# Designing a Minibinder for CheD: Reading the Interface One Mutation at a Time

The target is the chemoreceptor glutamine deamidase CheD from an unclassified *Rheinheimera*, an enzyme that modifies the receptors bacteria use to sense chemicals. The site poses a mixed chemical problem. Its strands present greasy leucine and isoleucine side chains, which want to be covered by something equally nonpolar. Around them lie positively charged lysine and arginine, a tryptophan, several glutamines, and loops rich in serine and glycine. A binder has to bury the greasy part without leaving the charged and polar parts unanswered.

Every structure and every binding outcome below is computed, not measured.

Target sequence: MMSSAPSDRDFANTAWSRPGKLYLQPGELYVGAGYPLIQTLLGSCVAVCASHSVSGHLAICHLVLPGGQGKVAADYRFANHSLPVLYRAVTQLAPAQHWQWRLFGGASISGERDYFAVGQQNLAAVAAFASKHQIRFCHSDTGGQQGRIIQLRQDGSFSLQYCGPSI

Starting binder sequence: MEELKKLLQQIKDVQIQEFMMMFIAFKLKGKDLDEEIIEFMDENLEKTLEKQEGTEDYKIIQKILKILEKMSQ

The two are predicted to dock like this:
Amino acid sequence: MMSSAPSDRDFANTAWSRPGKLYLQPGELYVGAGYPLIQTLLGSCVAVCASHSVSGHLAICHLVLPGGQGKVAADYRFANHSLPVLYRAVTQLAPAQHWQWRLFGGASISGERDYFAVGQQNLAAVAAFASKHQIRFCHSDTGGQQGRIIQLRQDGSFSLQYCGPSI
Amino acid sequence: MEELKKLLQQIKDVQIQEFMMMFIAFKLKGKDLDEEIIEFMDENLEKTLEKQEGTEDYKIIQKILKILEKMSQ
């Protein structure tokens, strides 16, 4: 028996949702079954996604930076804040191994001007978290120099479209 | 194209700069654009403009948009 999912509003700002769609913005986190379609746009940001198709639940966070100060509660822009919350919400519903995990983003949009390689730092933070919790990504599309538009659906399928010229 | 590049380099907020680079690339694709993706990208632009109202980056974004309008005519 699936336990009750947390309220959609407990995890994400849904201010610009549409009927049947959620446009997940940077620094937002969502876990729920309330939207048949979730869309997000990724440059150097990283999306960590999990789908539990049996229940129609989707989990996603949109990471902007790898770490932040520990005093900023519920600031899901930062990987060190959002990843533990996402993992806890996912595992409250079903064991982590029952979800299909996917990873997208982390591009170097500015090229050599990205002196601190924010995309790579975000990916490294996710890799460390995934290693700690033994999360295996069944699909990964990361890095490069193109942005990504991701569409996630309740049946566990996804679509990906690149934004920008190929190198 | 050089004018767009110069304007992009003037954007201070890194996330805004990244978005505008992706938006320009999206708009310059031409035919066969997915209507749902067009709607999504237009909504992202609207939210970006709302957040940047009154900033220097807002002024730069407006210049970029004017150039894109002229290129579409």

The binder is a 73-residue helical minibinder. In the starting model, helix 2 brings M22 to a nonpolar patch formed by the target's L41, L42, G43, G147 and C163, while the neighboring E18 hydrogen-bonds to the target's S44. Helix 3 lays F40 and M41 over the strands and lines up acids, E36, E39 and E43, near the target's K21 and R18. Each round below changes the parent sequence, meaning the best design so far.

## Round 1: F19Y and M22K

Following F19Y and M22K together, the target is predicted to be bound far worse than by the parent sequence, which stays as it was. Both residues are on helix 2. In the parent, F19 rests against the target's L41, and M22 covers L41, L42, G43, G147 and C163. The variant has no reliable modelled pose, so its new contacts can't be read. A likely reason is that lysine brings a positive charge to a largely nonpolar patch, but the pair doesn't show how much F19Y contributes.

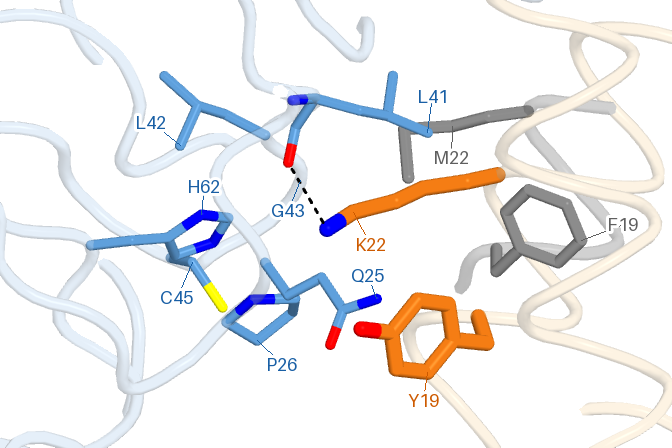
Close-up of F19Y and M22K, with target residues including L41, L42 and G43. Here and below, any dashes link polar atoms that lie close in one sampled model; the discussion ignores those that don't recur across predictions.

## Round 2: E36K

Should E36K be adopted, the target is expected to be held much more weakly, so the parent sequence is kept. E36 sits on helix 3, where its negative charge forms a salt bridge with the target's K21. Lysine reverses that charge. The model no longer places the complex with confidence, but the plain inference is that attraction to K21 has become repulsion.

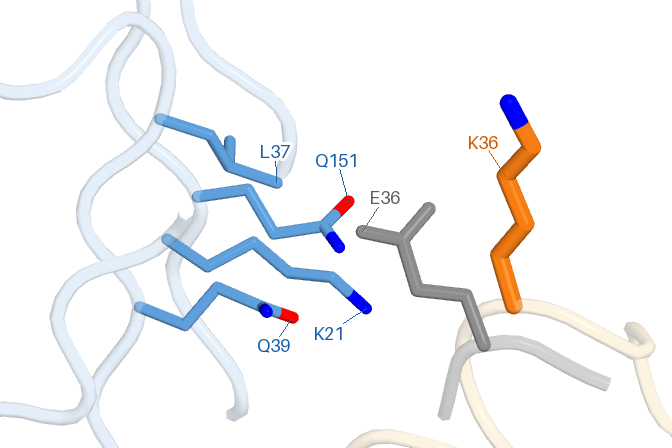
Close-up of E36K, with target residues K21, L37, Q39 and Q151.

## Round 3: E18D and E36M

The predicted interaction between the target and the variant carrying both E18D and E36M suffers badly, and the parent sequence remains in place. On helix 2, E18 hydrogen-bonds to both the side chain and the backbone of the target's S44, and also touches I109. On helix 3, E36 has its salt bridge with K21. The prediction offers no dependable view of either replacement. Methionine can't form a salt bridge, and aspartate is an acid with a shorter reach, so either change could be costly. This pair can't separate them.

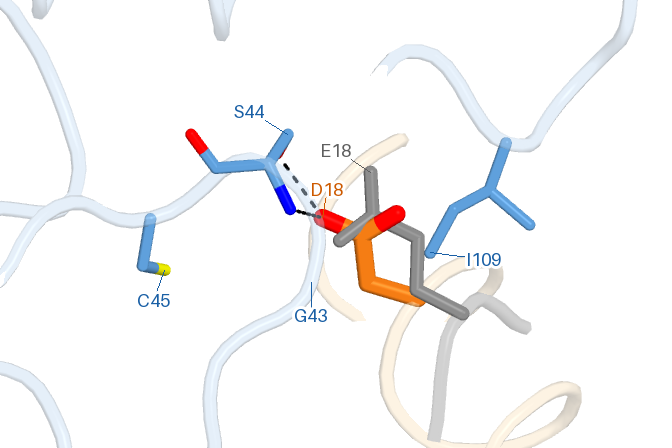
Close-up of E18D, with target residues G43, S44, C45 and I109.

## Round 4: E18D

E18D, now on its own, is predicted to weaken binding to the target severely. The parent sequence is unchanged. The mutation keeps the negative charge and removes just one carbon from the side chain. Since charge is preserved, the likely problem is length: aspartate may not reach S44 as glutamate does. That remains an inference, because the variant's pose is too uncertain to show what D18 touches. The result does show that E18D alone is enough for a large predicted loss, whatever E36M added in the previous round.

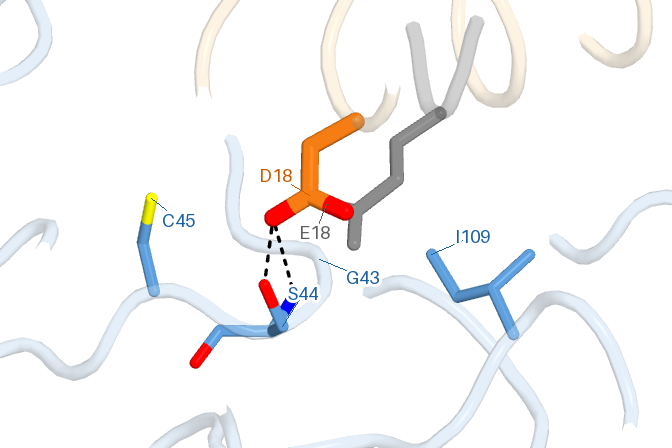
Close-up of E18D as a single mutation, with target residues G43, S44, C45 and I109.

## Round 5: K51L

Predicted binding by the K51L variant trails that of the parent sequence, which is carried forward untouched. K51 lies on helix 3, at the edge of the interface, with only a glancing contact to the target's Q25. Leucine keeps no lasting contact with the target at all. A nonpolar side chain has little to offer a polar glutamine, but so slight a lost contact doesn't fully explain the result.

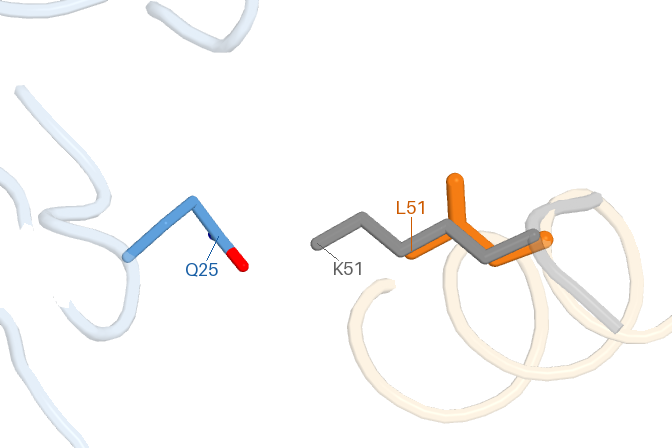
Close-up of K51L, with target residue Q25.

## Round 6: F19A

Following F19A, the target is predicted to be bound far worse than by the parent sequence, so F19 stays. This helix 2 residue lies against the target's L41. Alanine keeps the nonpolar character but gives up the whole aromatic ring, and the variant has no trustworthy modelled pose. Lost bulk may play a part, yet one contact with one leucine is a thin explanation for so large a drop.

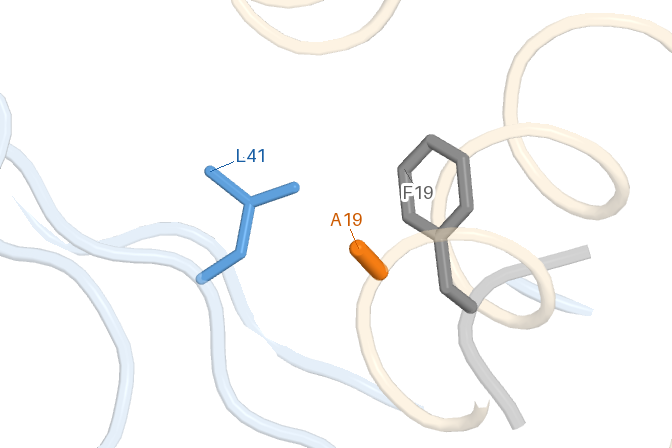
Close-up of F19A, with target residue L41.

## Round 7: L33Y

Should L33Y be adopted, the target is expected to be held more tightly, and the mutation joins the parent sequence. Position 33 is in the loop between helices 2 and 3, where leucine has no steady contact with the target. Tyrosine rests against Q161, and its side chain hydrogen-bonds to the backbone of Y162. The binder's K29 gives up its own hydrogen bond to that same backbone, so one contact partly replaces another. The likely gain is that tyrosine combines an aromatic surface with a polar hydroxyl, which suits an exposed strand edge better than leucine does.

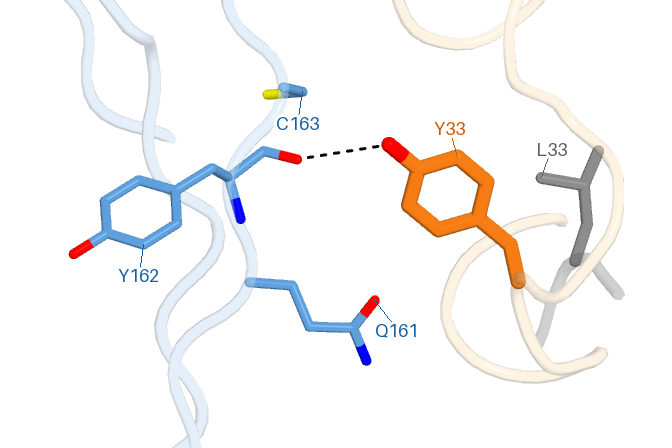
Close-up of L33Y, with target residues Q161, Y162 and C163.

## Round 8: A25P

The predicted interaction between the target and the A25P variant suffers severely, and the parent sequence keeps its alanine. A25 is on helix 2, where it sits against the target's S166. Proline shifts to G164, so position 25 still has a neighbor. The losses appear elsewhere: M1 and L4 both come away from I167, and E36 from Q39. Proline is a poor fit within a helix, and a disturbed helix 2 would be consistent with contacts failing at a distance.

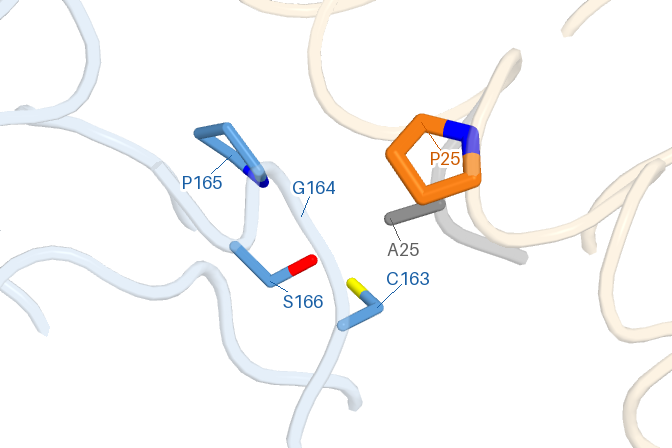
Close-up of A25P, with target residues C163, G164, P165 and S166.

## Round 9: E18A and E43D

Together, E18A and E43D are predicted to weaken binding to the target greatly, so neither is carried forward. In the parent, E18 makes its paired hydrogen bonds to S44 and touches I109. On helix 3, E43 forms a salt bridge with R18 and lies against Y23. The new side chains can't be placed with confidence. Alanine has no polar group with which to replace the S44 hydrogen bonds, whereas aspartate at least keeps the negative charge facing R18. That makes E18A the likelier source of trouble, though the pair doesn't prove it.

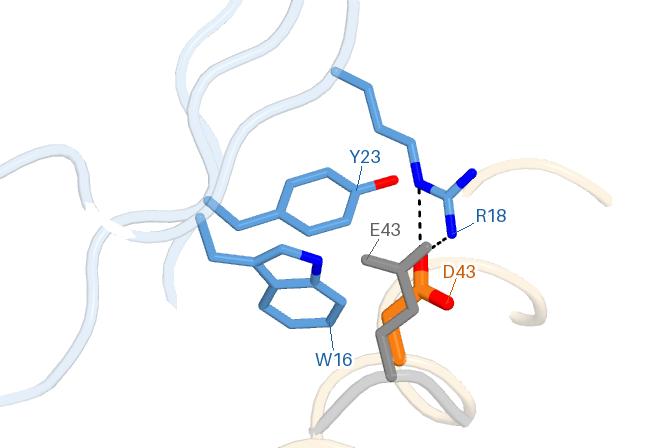
Close-up of E43D, with target residues W16, R18 and Y23.

## Round 10: E18H and E36F

Predicted binding by the variant with both E18H and E36F falls far behind that of the parent sequence, which is retained. E18 again loses its place beside S44. E36, which pairs with K21 and also touches L37 and Q39, becomes an aromatic residue with no charge. The complex has no clear predicted arrangement. Both mutations remove a negative charge from a position where it is in use, which may be the common thread, but their separate costs are unknown.

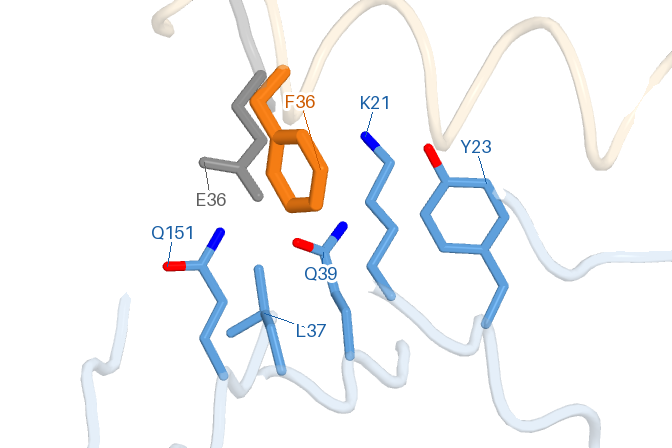
Close-up of E36F, with target residues including K21, L37 and Q39.

## Round 11: K12R and E39K

Following K12R and E39K, the target is predicted to be bound about as well as by the parent sequence, so the pair is not adopted. K12, in the loop before helix 2, hydrogen-bonds to the target's R113 through its own backbone, and that contact disappears. On helix 3, E39 trades its salt bridge with K21 for a lysine close to both R18 and K21, an unfavorable grouping of like charges. Elsewhere, E18 reaches G43, M21 reaches S166, and E36 gains a hydrogen bond to Y23. These gains may offset the losses. Unlike E36K, this charge reversal shows no net predicted penalty in its pairing.

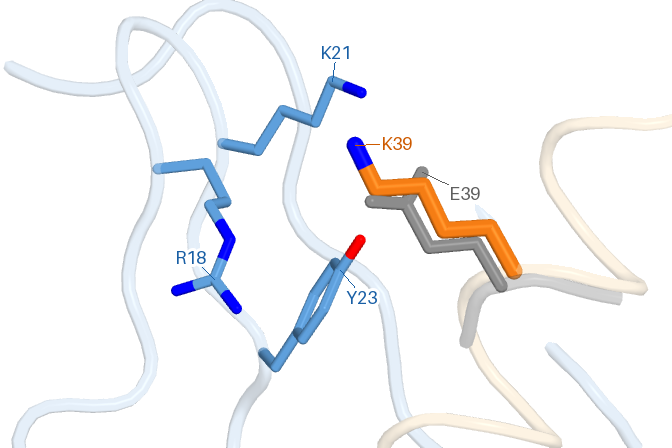
Close-up of E39K, with target residues R18, K21 and Y23.

## Round 12: E36D and N44Q

Should E36D and N44Q be adopted together, the target is expected to be held more tightly, and both enter the parent sequence. D36 keeps the salt bridge with K21 but gives up the contacts with L37 and Q39. Also on helix 3, N44 only grazes W16, while the longer Q44 hydrogen-bonds to the target's Q25. I37 gains a contact with Q161. A preserved charge at 36 and a new polar partner at 44 fit the improvement, but the two mutations can't be credited separately.

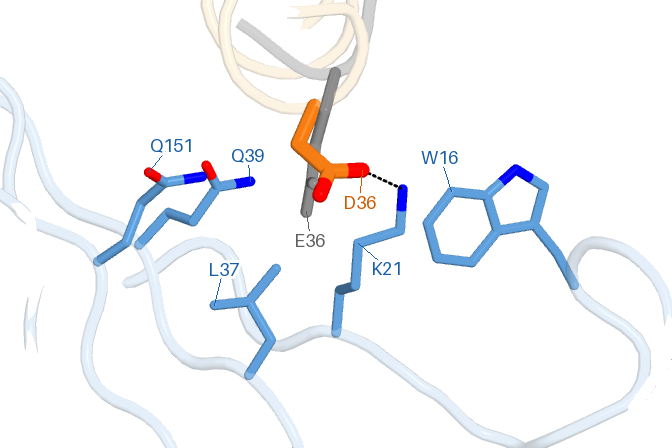
Close-up of E36D, with target residues including K21, L37 and Q39.

## Round 13: E18L and Q44L

The predicted interaction between the target and the variant with E18L and Q44L suffers heavily, and the parent sequence stands. L18 touches I109 and E112 but can't hydrogen-bond to S44. L44 covers W16 and L41 but gives up its hydrogen bond to Q25. Farther away, V14 gains Y115, while L8 loses I167 and M22 loses L42. New nonpolar contacts evidently don't make up for what is lost. The missing polar bonds are a reasonable suspect, with no way to divide the blame.

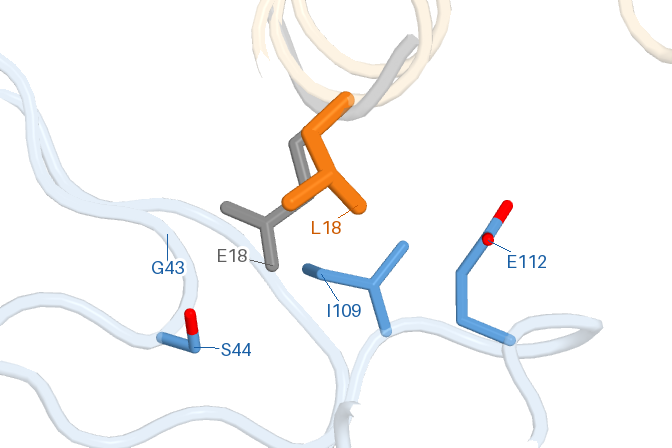
Close-up of E18L, with target residues G43, S44, I109 and E112.

## Round 14: L4F and M22E

Together, L4F and M22E are predicted to weaken binding to the target drastically, and the parent sequence is left alone. L4, on helix 1, rests against I167. M22 is again covering L41, L42, G43, G147 and C163. No pose of the variant is reliable enough to interpret. Glutamate puts a negative charge where the surroundings are mostly nonpolar, just as lysine put a positive one there in the first round. Charge of either sign seems ill suited to this patch, although each test included a second mutation.

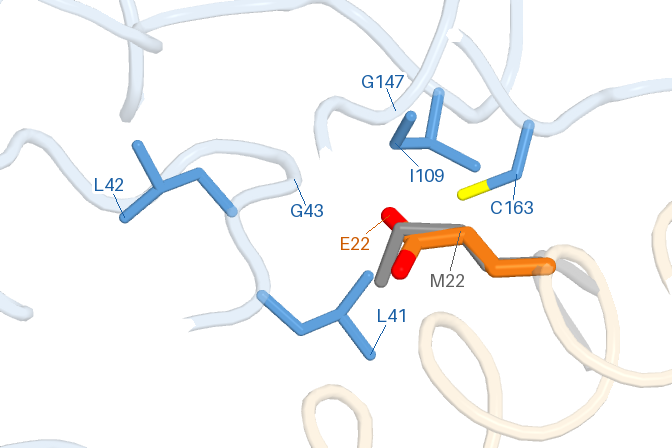
Close-up of M22E, with the variant laid onto the earlier design's pose, near target residues including L41, L42 and C163.

## Round 15: F19T and I24V

Predicted binding by the variant with F19T and I24V resembles that of the parent sequence, which is kept. T19 loses the contact with L41. On helix 2 as well, V24 retains only a light brush with I167, where I24 also grazed S166. K12 gains a backbone hydrogen bond to R113, and E18 reaches G43, which may compensate. The result complicates the story of F19: threonine is also much smaller than phenylalanine and also leaves L41, yet it avoids the large loss predicted for alanine. The contacts don't explain that difference.

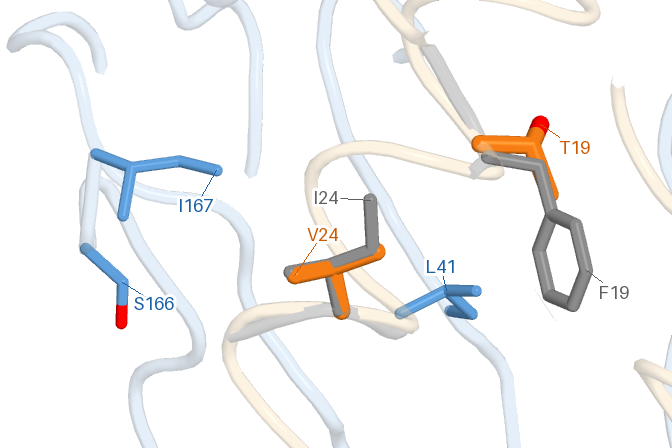
Close-up of F19T and I24V, with target residues L41, S166 and I167.

## Round 16: E43D and K47Y

Following E43D and K47Y, the target is predicted to be bound better than by the parent sequence, and both mutations are carried forward. Both lie on helix 3. E43 touches only Y23 in this parent, whereas D43 adds a salt bridge with R18 and a hydrogen bond to Y23. K47 rests against Q25, and Y47 keeps that contact while adding W16. Nearby, E39 gains a salt bridge with R18 and E46 meets W16. Negative charge beside arginine and an aromatic ring beside tryptophan are both sensible matches, but the gain belongs to the pair.

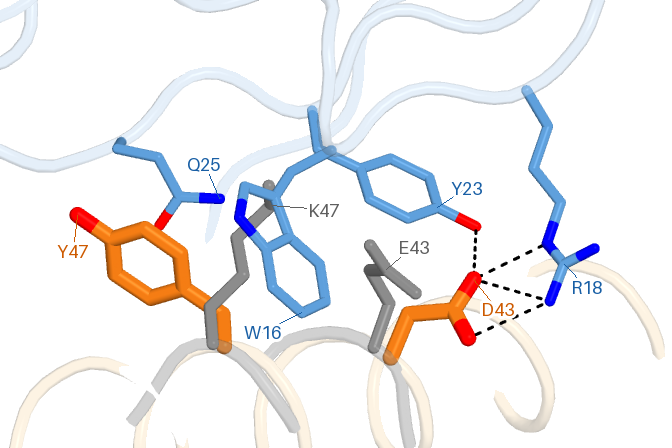
Close-up of E43D and K47Y, with target residues W16, R18, Y23 and Q25.

## Round 17: V14Q and M41L

Should V14Q and M41L be adopted, the target is expected to be held about equally tightly, so the parent sequence remains. On helix 2, V14 grazes R113, while Q14 lightly touches S44, D114 and V118. On helix 3, L41 keeps the target's L41 covered but loses I149. Y33 picks up I149 and Q15 meets V64. Leucine and methionine are both nonpolar, which may be why the swap at 41 is tolerated in this pair.

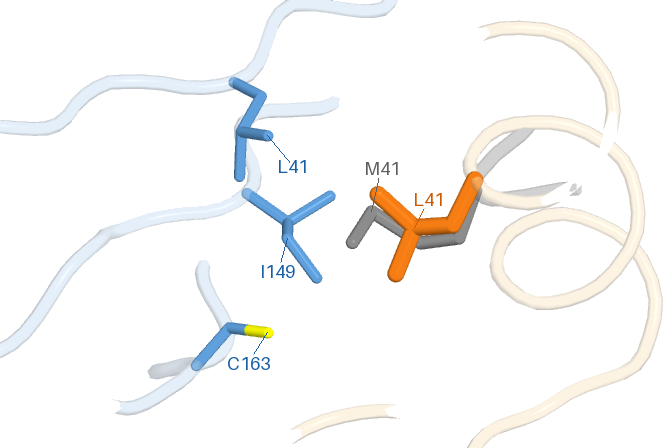
Close-up of M41L, with target residues L41, I149 and C163.

## The final sequence

The best design overall carries L33Y, E36D, N44Q, E43D and K47Y. It is predicted to bind far better than the starting sequence, with a confidently modelled interface.

Final binder sequence: MEELKKLLQQIKDVQIQEFMMMFIAFKLKGKDYDEDIIEFMDDQLEYTLEKQEGTEDYKIIQKILKILEKMSQ

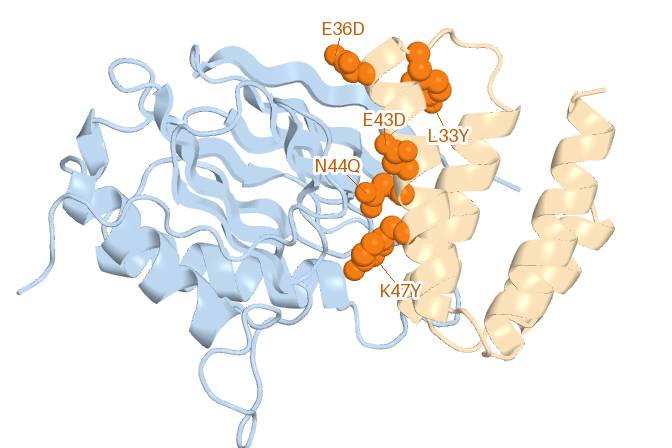
The whole final complex, with the target in pale blue, the binder in pale orange, and side chains that differ from the start shown as orange spheres.

## What this target wants from a binder

The predictions favor a nonpolar core with well-placed acids around it. At position 22, they favor methionine over the patch around L41, L42 and C163; lysine and glutamate both accompany large losses, though never alone. F40 and M41 extend that cover across the strands, and leucine at 41 looks tolerable.

Position 18 calls for glutamate facing S44. Every replacement tried there comes with a large predicted loss, and aspartate does so by itself, so charge alone is not enough. Position 36 needs an acid to answer K21: lysine is clearly unfavorable, while aspartate works alongside Q44. Acids at 39 and 43 suit R18 and K21, although 39 appears more forgiving.

Tyrosine at 33 has the clearest individual support, through its contact with the backbone of Y162. Glutamine at 44 and tyrosine at 47 suit Q25 and W16, but each arrived with a partner and shares its credit.

The predictions advise against proline at 25 and leucine at 51. Position 19 remains open: phenylalanine is a safe choice and alanine a poor one, but threonine's result shows that size alone doesn't settle the matter.